Designing a nanobody against 5-carboxymethyl-2-hydroxymuconate isomerase

The target is this isomerase from Rhodobacterales, or possibly one domain of it: MPHADLKYSPDLSFDPQAMFTAIEQTILAHDSGSGDCKCRSYPAEASNHTHLLIEISMLTKPHRDEAFTRTLRDAIAAAVKHHLTQSCYISLAITYSDAMYLTDRHDVG

The starting nanobody is: QVQLVESGGGLVQVGGSLRLSCVVSGSTFNLLVIGWYRQAPGKRREMVADILGESLTYYAGSVKGRFTISRDNAKKTSYLQMNNVKPEDTGVYYCRLLTSGTYWGQGTQVTVSS

Predicted structure:
């Protein structure tokens, strides 16, 4: 149910599958009930500075308080930095979805 | 109060092995980034290894294949197994914990003799 969007300047190069795995595994290690994290990367068509913005959305739950969020934020940032070989700005945001958010699985089969 | 205590440092011959331990107290040992850093004389502190969650590990290129980081959650302990040590591995080794802040141990000296 978590999603991660990686928006970055086009001069950054990283292995996106390794990055996605690191983010998903870090979330699951912190909260085993979170389910799979769907990750995407978006190179900017135009940008200034060298940067990576990571936006993570998760469901609101009572155990996902400030301490939980700070620990997760810092752990994801640490994991992500291991996959970056260029100096860059990094911004990381975690937001929580409300009751109007739909998650569902579409099976064809 | 979070406290980190390293142990296991000492003198080791080139090509030998040493295991460092870092015991964490005063904190919940669940989702934690635990790492090992080192500082050689006259150099800046550098990352050696990190472990995130159960099995996600990262190593500095200079130690990859020779060092192994692990953790034992029941004992609230991280280990750094150092194999085939080289003179450039000499330095003070620090345990680092990242959990709502950054915490460091006091360090343990490793000296590799030829």
């Amino acid at each position: 149910m978590p999603h991660a969007d990686l928006k970055y300047s086009p001069d950054l190069s990283f292995d996106p599958q390794a990055m996605f795995t690191a983010i998903e595994q870090t979330i699951l290690a912190h909260d085993s009930g979170s389910g799979d994290c769907k990750c995407r990367s978006y190179p900017a068509e135009a940008s200034n500075h060298t940067h990576l913005l990571i936006e993570i959305s998760m469901l609101t739950k009572p155990h996902r308080d400030e301490a939980f969020t700070r620990t997760l934020r810092d752990a994801i940032a640490a994991a992500v930095k291991h996959h970056l070989t260029q100096s860059c700005y990094i911004s990381l945001a975690i937001t929580y979805s409300d009751a109007m958010y739909l998650t569902d699985r579409h099976d064809v089969g | 109060q979070v406290q980190l205590v390293e142990s296991g440092g000492g003198l080791v011959q080139v090509g030998g092995s040493l295991r460092l331990s870092c015991v964490v107290s005063g904190s919940t040992f669940n989702l934690l980034v635990i790492g090992w850093y080192r500082q050689a004389p006259g150099k800046r502190r550098e990352m050696v290894a990190d472990i995130l969650g159960e099995s996600l590990t990262y190593y500095a290129g200079s130690v990859k294949g020779r060092f192994t980081i692990s953790r034992d959650n029941a004992k609230k302990t991280s280990y750094l197994q150092m194999n085939n040590v080289k003179p450039e591995d000499t330095g003070v080794y620090y345990c680092r914990l990242l959990t709502s802040g950054t915490y460091w141990g006091q360090g343990t000296q490793v000296t590799v003799s030829s």

Both chains are numbered sequentially, without an antibody scheme. Nothing is measured in a lab: all structures and outcomes are computed.

The nanobody sits against target helices. Its CDR2 does much of the touching: D50 hydrogen-bonds to target H82, Y58 lies against target H82 and H83 and hydrogen-bonds to the latter, and L52 and L56 cover target A79 and A22 respectively. Framework M47 also meets target H82, V33 in CDR1 rests on target A75, and L98 in CDR3 on target D74. Each mutant edits the current lead and is compared with it. Below, residues are the nanobody's unless marked as the target's.

1. L31 and S55 make no lasting contact, while S100 grazes target A67 and T71. What do L31G, S55N and S100A do?

Prediction: Binding is greatly improved, and this mutant becomes the current lead. A100 settles against target A67, and its backbone hydrogen-bonds to target T71. G31 brushes target A29 and H30, while N55 stays clear. A methyl group plausibly suits the nonpolar alanine opposite, and glycine may relax CDR1, but no edit is isolated.

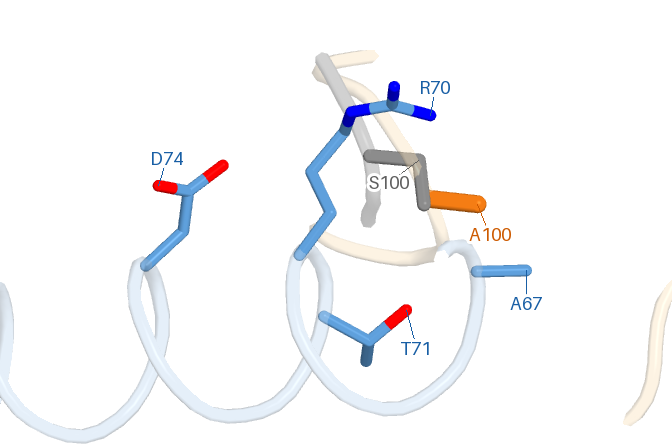
S100A near target A67, R70, T71 and D74, with the old side chain gray, the new one orange and target residues blue. In every panel, a dashed line is a polar contact in that particular model; the text counts only contacts that most of the models share.

2. T28 is off the interface, Y58 engages target H82 and H83, and A100 meets target A67 and T71. How do T28D, Y58F and A100S fare?

Prediction: Binding is much weaker, and no reliable complex emerges. Phenylalanine lacks the hydroxyl that can bond to target H83, though the return to serine may also cost something.

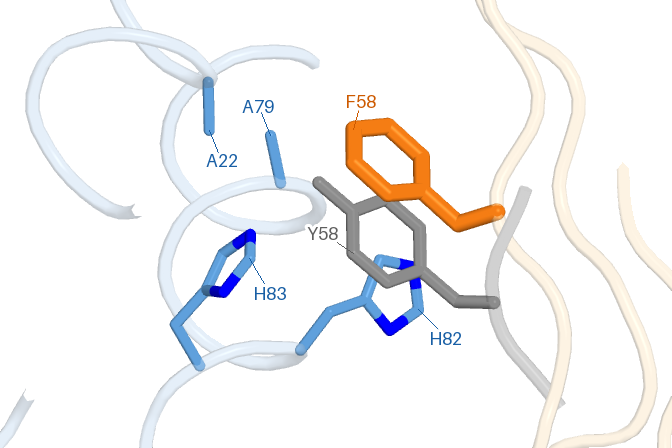
Y58F beside target H82 and H83.

3. D50 and Y58 bond to the target histidines, and T99 skims target T71. What follows from D50H, Y58Q and T99Q?

Prediction: Binding is sharply reduced, leaving the placement uncertain. Both replacements facing the histidines can hydrogen-bond, so shape and reach probably matter as well as polarity.

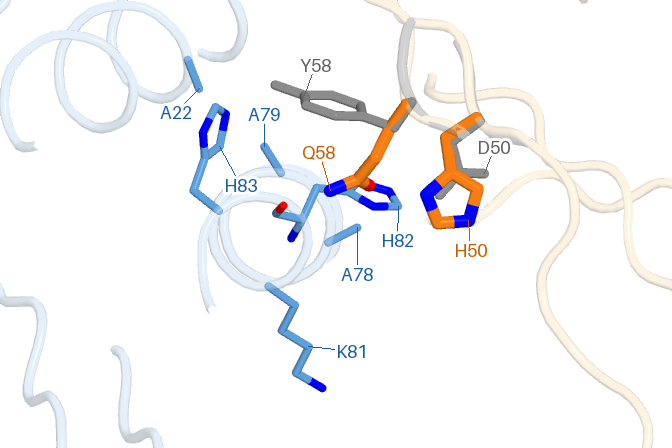
Y58Q and D50H near target H82 and H83, overlaid on the earlier pose.

4. G31 brushes target A29 and H30, V33 rests on target A75, and L52 covers target A79. What about G31Y, V33A and L52M?

Prediction: The mutant is expected to be a far weaker binder. Y31 lies against target A29 and H30, and M52 reaches target A78 and A79, but A33 loses hold of target A75. That lost packing may outweigh the new contacts, or tyrosine may strain the loop.

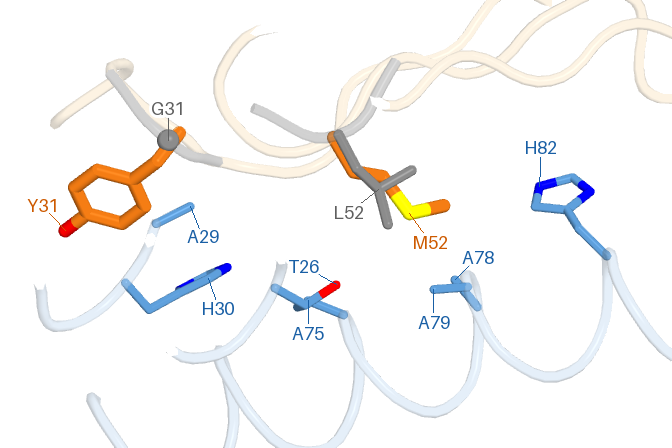
L52M and G31Y near target A29, H30, A78 and A79.

5. N30 and G31 lightly touch target A29, G31 also target H30, and N55 stays clear. What comes of N30S, G31T and N55Y?

Prediction: The set is very damaging, with no dependable docking. These slight contacts explain little, though threonine may restrict a backbone shape that glycine allows.

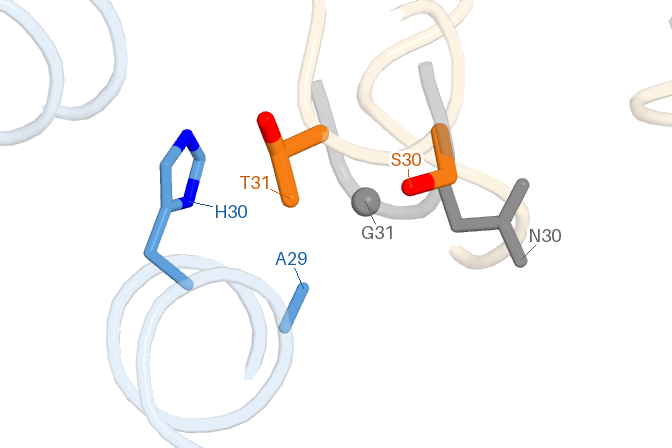
G31T and N30S beside target A29 and H30.

6. L32 grazes target H30 and T71, N55 is free, and L98 meets target D74. How does binding respond to L32F, N55L and L98I?

Prediction: It is much weaker, and the nanobody finds no clear position. A rigid ring at 32 might crowd its surroundings, but the contacts identify no culprit.

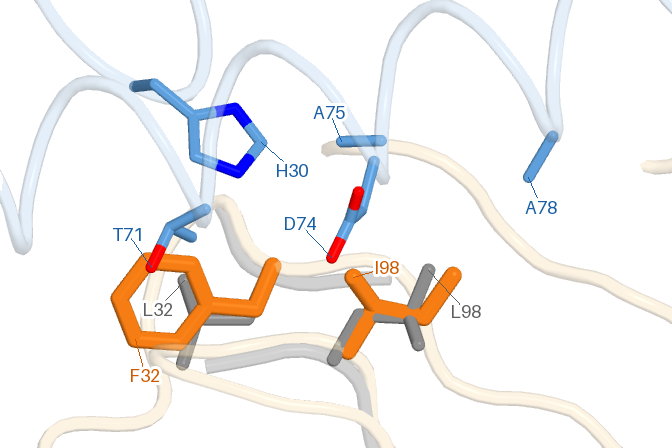
L98I and L32F near target H30, T71, D74 and A75.

7. L32 skims target H30 and T71, Y58 bonds to target H83, and A100 fits against target A67. What happens with L32F, Y58W and A100F?

Prediction: Binding is greatly reduced, without a trustworthy structure. All three side chains grow, perhaps too much for a helical surface with little room to give.

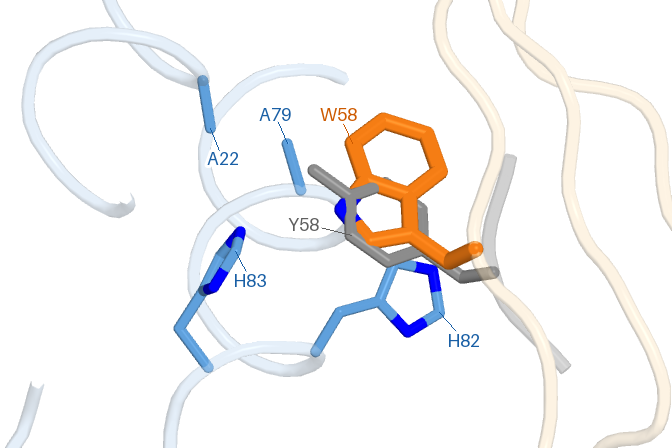
Y58W near target A79, H82 and H83.

8. Y58 lies on the target histidines, R96 just reaches target A78, and L98 meets target D74. Where do Y58W, R96Y and L98A lead?

Prediction: The combination is highly damaging, and the arrangement is unresolved. Tryptophan carries its hydrogen-bond donor in a different place from tyrosine, and alanine is probably too short to replace leucine's packing.

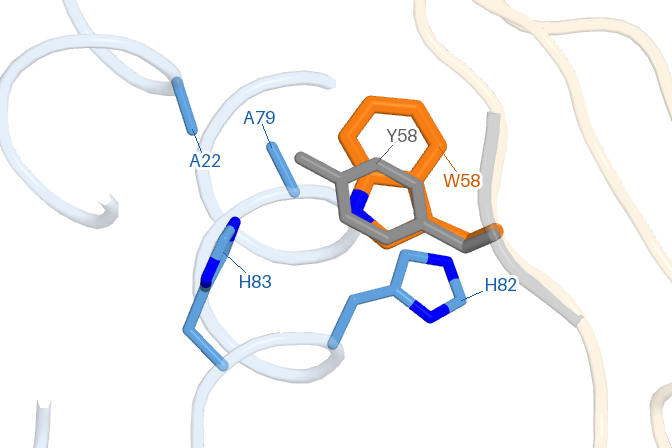
Y58W beside target H82 and H83, overlaid on the earlier pose.

9. L56 contacts target A22 and Q25, Y58 bonds to target H83, and T99 grazes target T71. What is the effect of L56I, Y58R and T99N?

Prediction: Binding is far weaker, with no credible fit. Flexible, positively charged arginine may be a poor substitute for a ring against histidines.

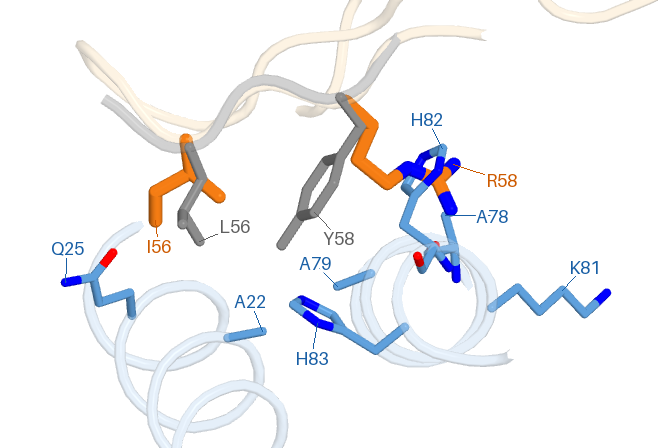
Y58R and L56I near target A22, Q25, H82 and H83, overlaid on the earlier pose.

10. N30 brushes target A29, L52 covers target A79, and L98 meets target D74. How do N30I, L52F and L98I fare?

Prediction: Binding is stronger, and this mutant becomes the current lead. F52 spreads across target A78, A79 and H82, I98 touches both target D74 and A75, and I30 makes no lasting contact. Small alanines leave a shallow nonpolar surface that a flat ring and a branched side chain plausibly cover well, though the credit cannot be divided. L98I also appears in mutant 6, so it is not prohibitive in itself.

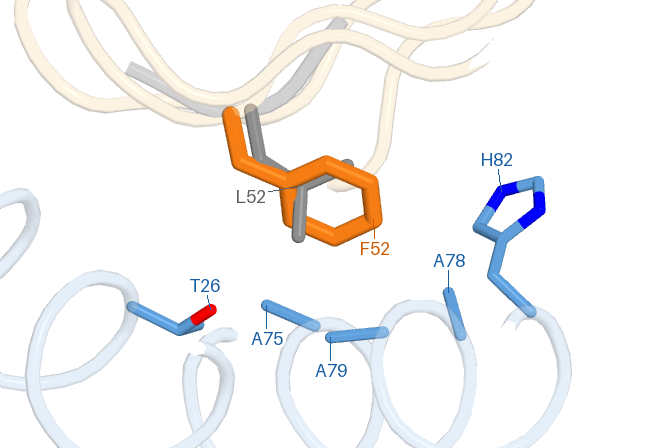
L52F near target A78, A79 and H82.

11. G31 skims target A29 and H30, V33 rests on target A75, and G101 grazes target R70 and D74. What do G31L, V33I and G101D do?

Prediction: Binding is sharply reduced, and no convincing complex forms. Each edit adds bulk, and D101 could be repelled by target D74 despite the nearby arginine.

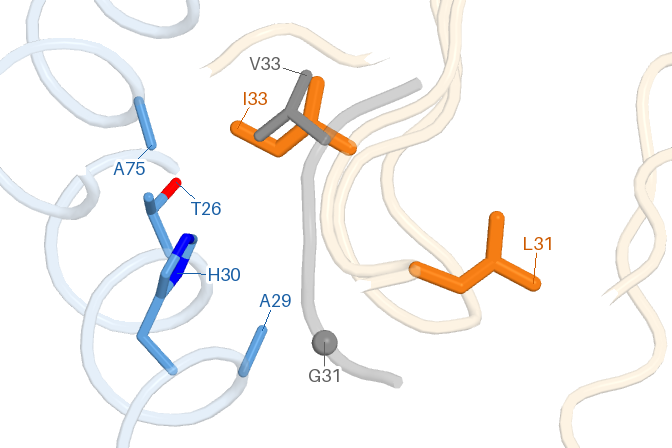
V33I and G31L near target A29, H30 and A75.

12. D50 bonds to target H82, F52 covers target A78, A79 and H82, and G53 brushes target A29. What about D50S, F52G and G53S?

Prediction: The mutant is expected to be a much weaker binder, of uncertain orientation. Losing both the ring and the carboxylate probably leaves target H82 and the neighboring alanines poorly covered.

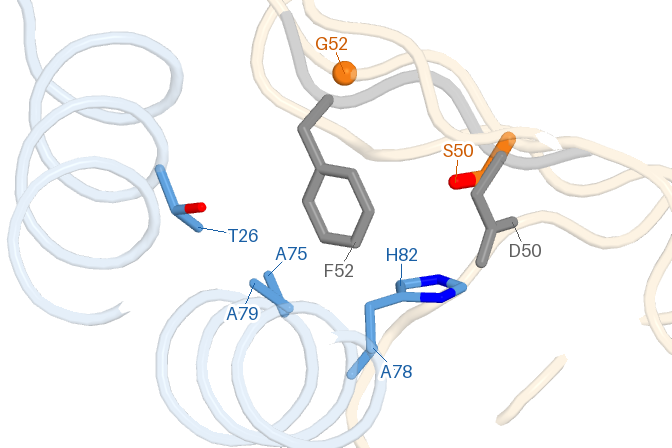
F52G and D50S near target A78, A79 and H82, overlaid on the earlier pose.

13. G31 and T99 lightly touch target A29/H30 and T71 respectively, while Y58 engages target H82 and H83. What follows from G31N, Y58A and T99V?

Prediction: The edits are very damaging, and the docking is unreliable. Alanine offers neither tyrosine's broad face nor its hydroxyl, a likely contributor.

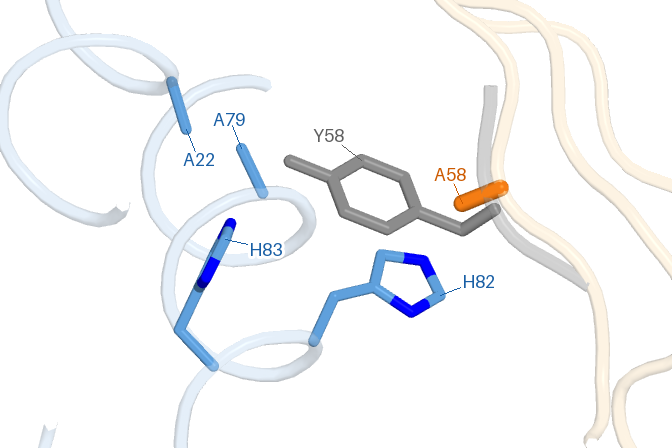
Y58A beside target H82 and H83, overlaid on the earlier pose.

14. F52 covers target A78, A79 and H82, G53 skims target A29, and G101 skims target R70 and D74. What comes of F52Y, G53R and G101L?

Prediction: Binding is far weaker, with no settled placement. Large side chains may not fit where glycines approach the target, so tyrosine's added hydroxyl need not be the cause.

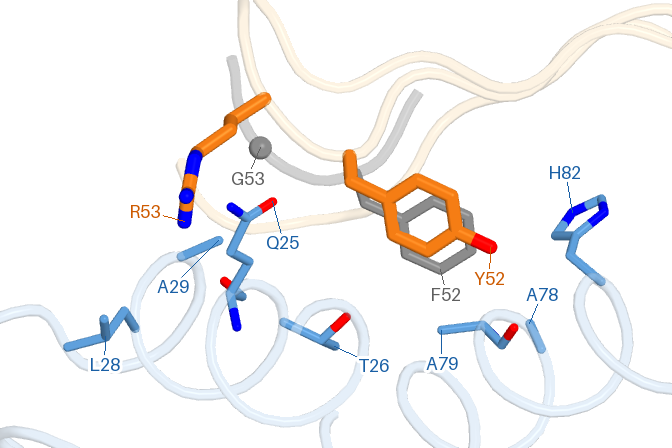
F52Y and G53R near target A29, A78, A79 and H82, overlaid on the earlier pose.

15. G31 grazes target A29 and H30, D50 bonds to target H82, and L56 rests on target A22. How does binding respond to G31L, D50N and L56I?

Prediction: It is greatly reduced, and the complex is ill defined. Asparagine keeps aspartate's size but drops its charge, which may matter beside histidine. Restoring leucine at 31 could also contribute.

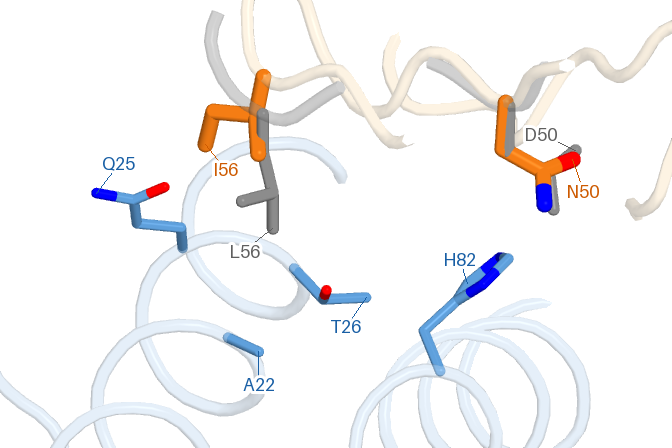
D50N and L56I near target A22 and H82, overlaid on the earlier pose.

16. F52 and Y58 flank target H82, and A100 bonds through its backbone to target T71. What happens with F52E, Y58L and A100P?

Prediction: The set is severely damaging, giving no dependable structure. Both rings disappear, a charge is put where nonpolar packing was, and proline lacks a backbone NH to donate. Any of these could be responsible.

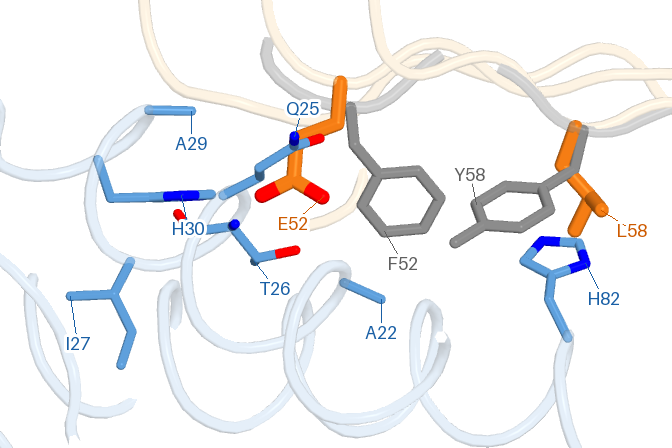
F52E and Y58L near target A22, T26 and H82, overlaid on the earlier pose.

17. G31 brushes target A29 and H30, while D50 and Y58 bond to target H82 and H83. Where do G31L, D50N and Y58W lead?

Prediction: Binding is much weaker, and the fit is unresolved. Altering both histidine partners at once plausibly disrupts the polar contacts that orient the nanobody.

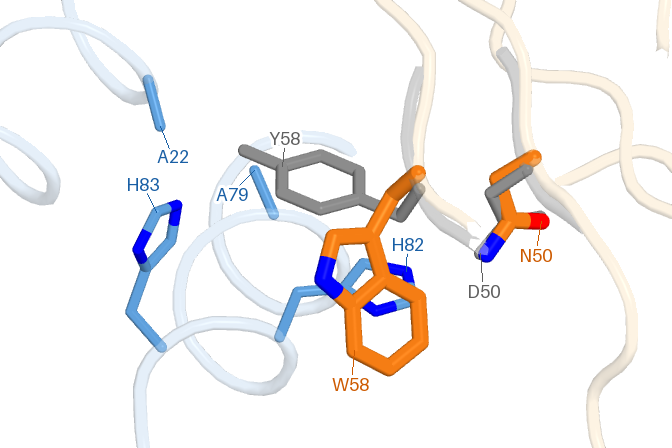
Y58W and D50N beside target H82 and H83, overlaid on the earlier pose.

18. L32 grazes target H30 and T71, G53 grazes target A29, and L56 rests on target A22. What is the effect of L32M, G53A and L56Y?

Prediction: The mutant is expected to be a far weaker binder, with no clear docking. CDR2 may lack room for a methyl at 53 or a ring at 56.

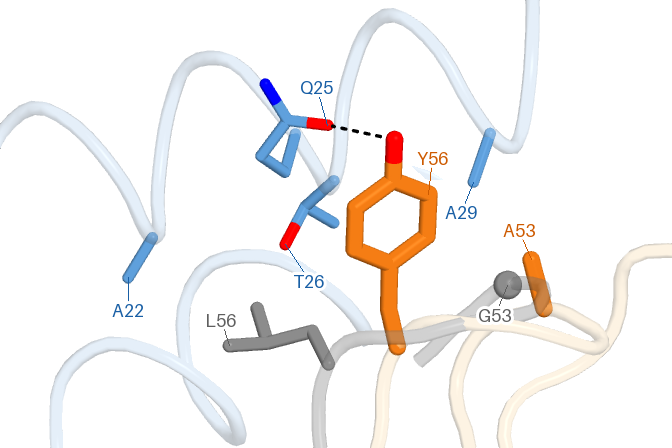
L56Y and G53A near target A22, Q25, T26 and A29.

19. G31 skims target A29 and H30, D50 bonds to target H82, and L56 meets target A22. How do G31Y, D50S and L56P fare?

Prediction: Binding is sharply reduced, and no reliable arrangement appears. Serine may fall short of target H82, and proline could distort CDR2.

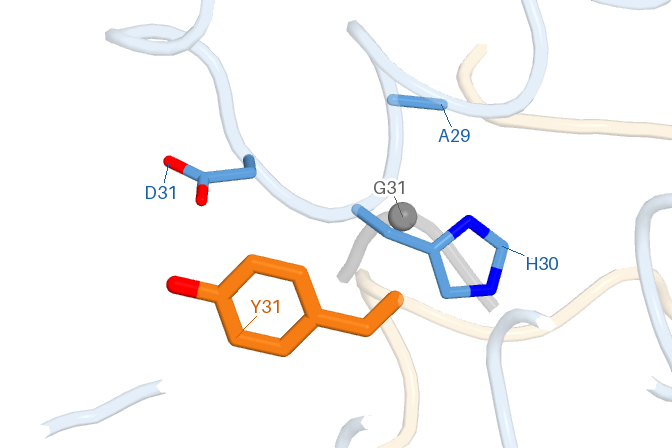
G31Y near target A29, H30 and D31, overlaid on the earlier pose.

The best design overall is mutant 10, carrying N30I, L31G, L52F, S55N, L98I and S100A. Its interface is confidently modelled, and its predicted binding is far stronger than the start's: QVQLVESGGGLVQVGGSLRLSCVVSGSTFIGLVIGWYRQAPGKRREMVADIFGENLTYYAGSVKGRFTISRDNAKKTSYLQMNNVKPEDTGVYYCRLITAGTYWGQGTQVTVSS

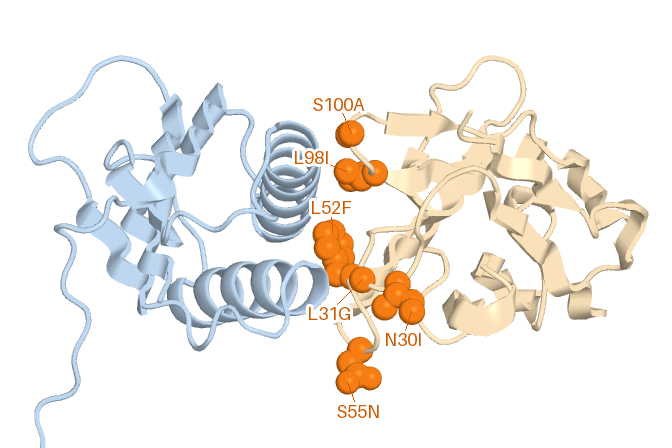
The whole final complex, with the target pale blue, the nanobody pale orange and side chains that differ from the start as orange spheres.

The predictions favor close nonpolar cover of the target's helical alanines: V33 and I98 on target A75, F52 across target A78 and A79, L56 on target A22, and a small A100 on target A67, with its backbone bonded to target T71. At the target's histidine pair, they favor aspartate at 50 and tyrosine at 58 for hydrogen bonding, with M47 and F52 also lying against target H82.

They disfavor replacing D50 or Y58, adding side chains to the glycines at 31, 53 and 101, stripping nonpolar bulk from 33, 52 or 98, and putting proline at 56 or 100. Because edits always come in groups, each of these single-position preferences remains an inference.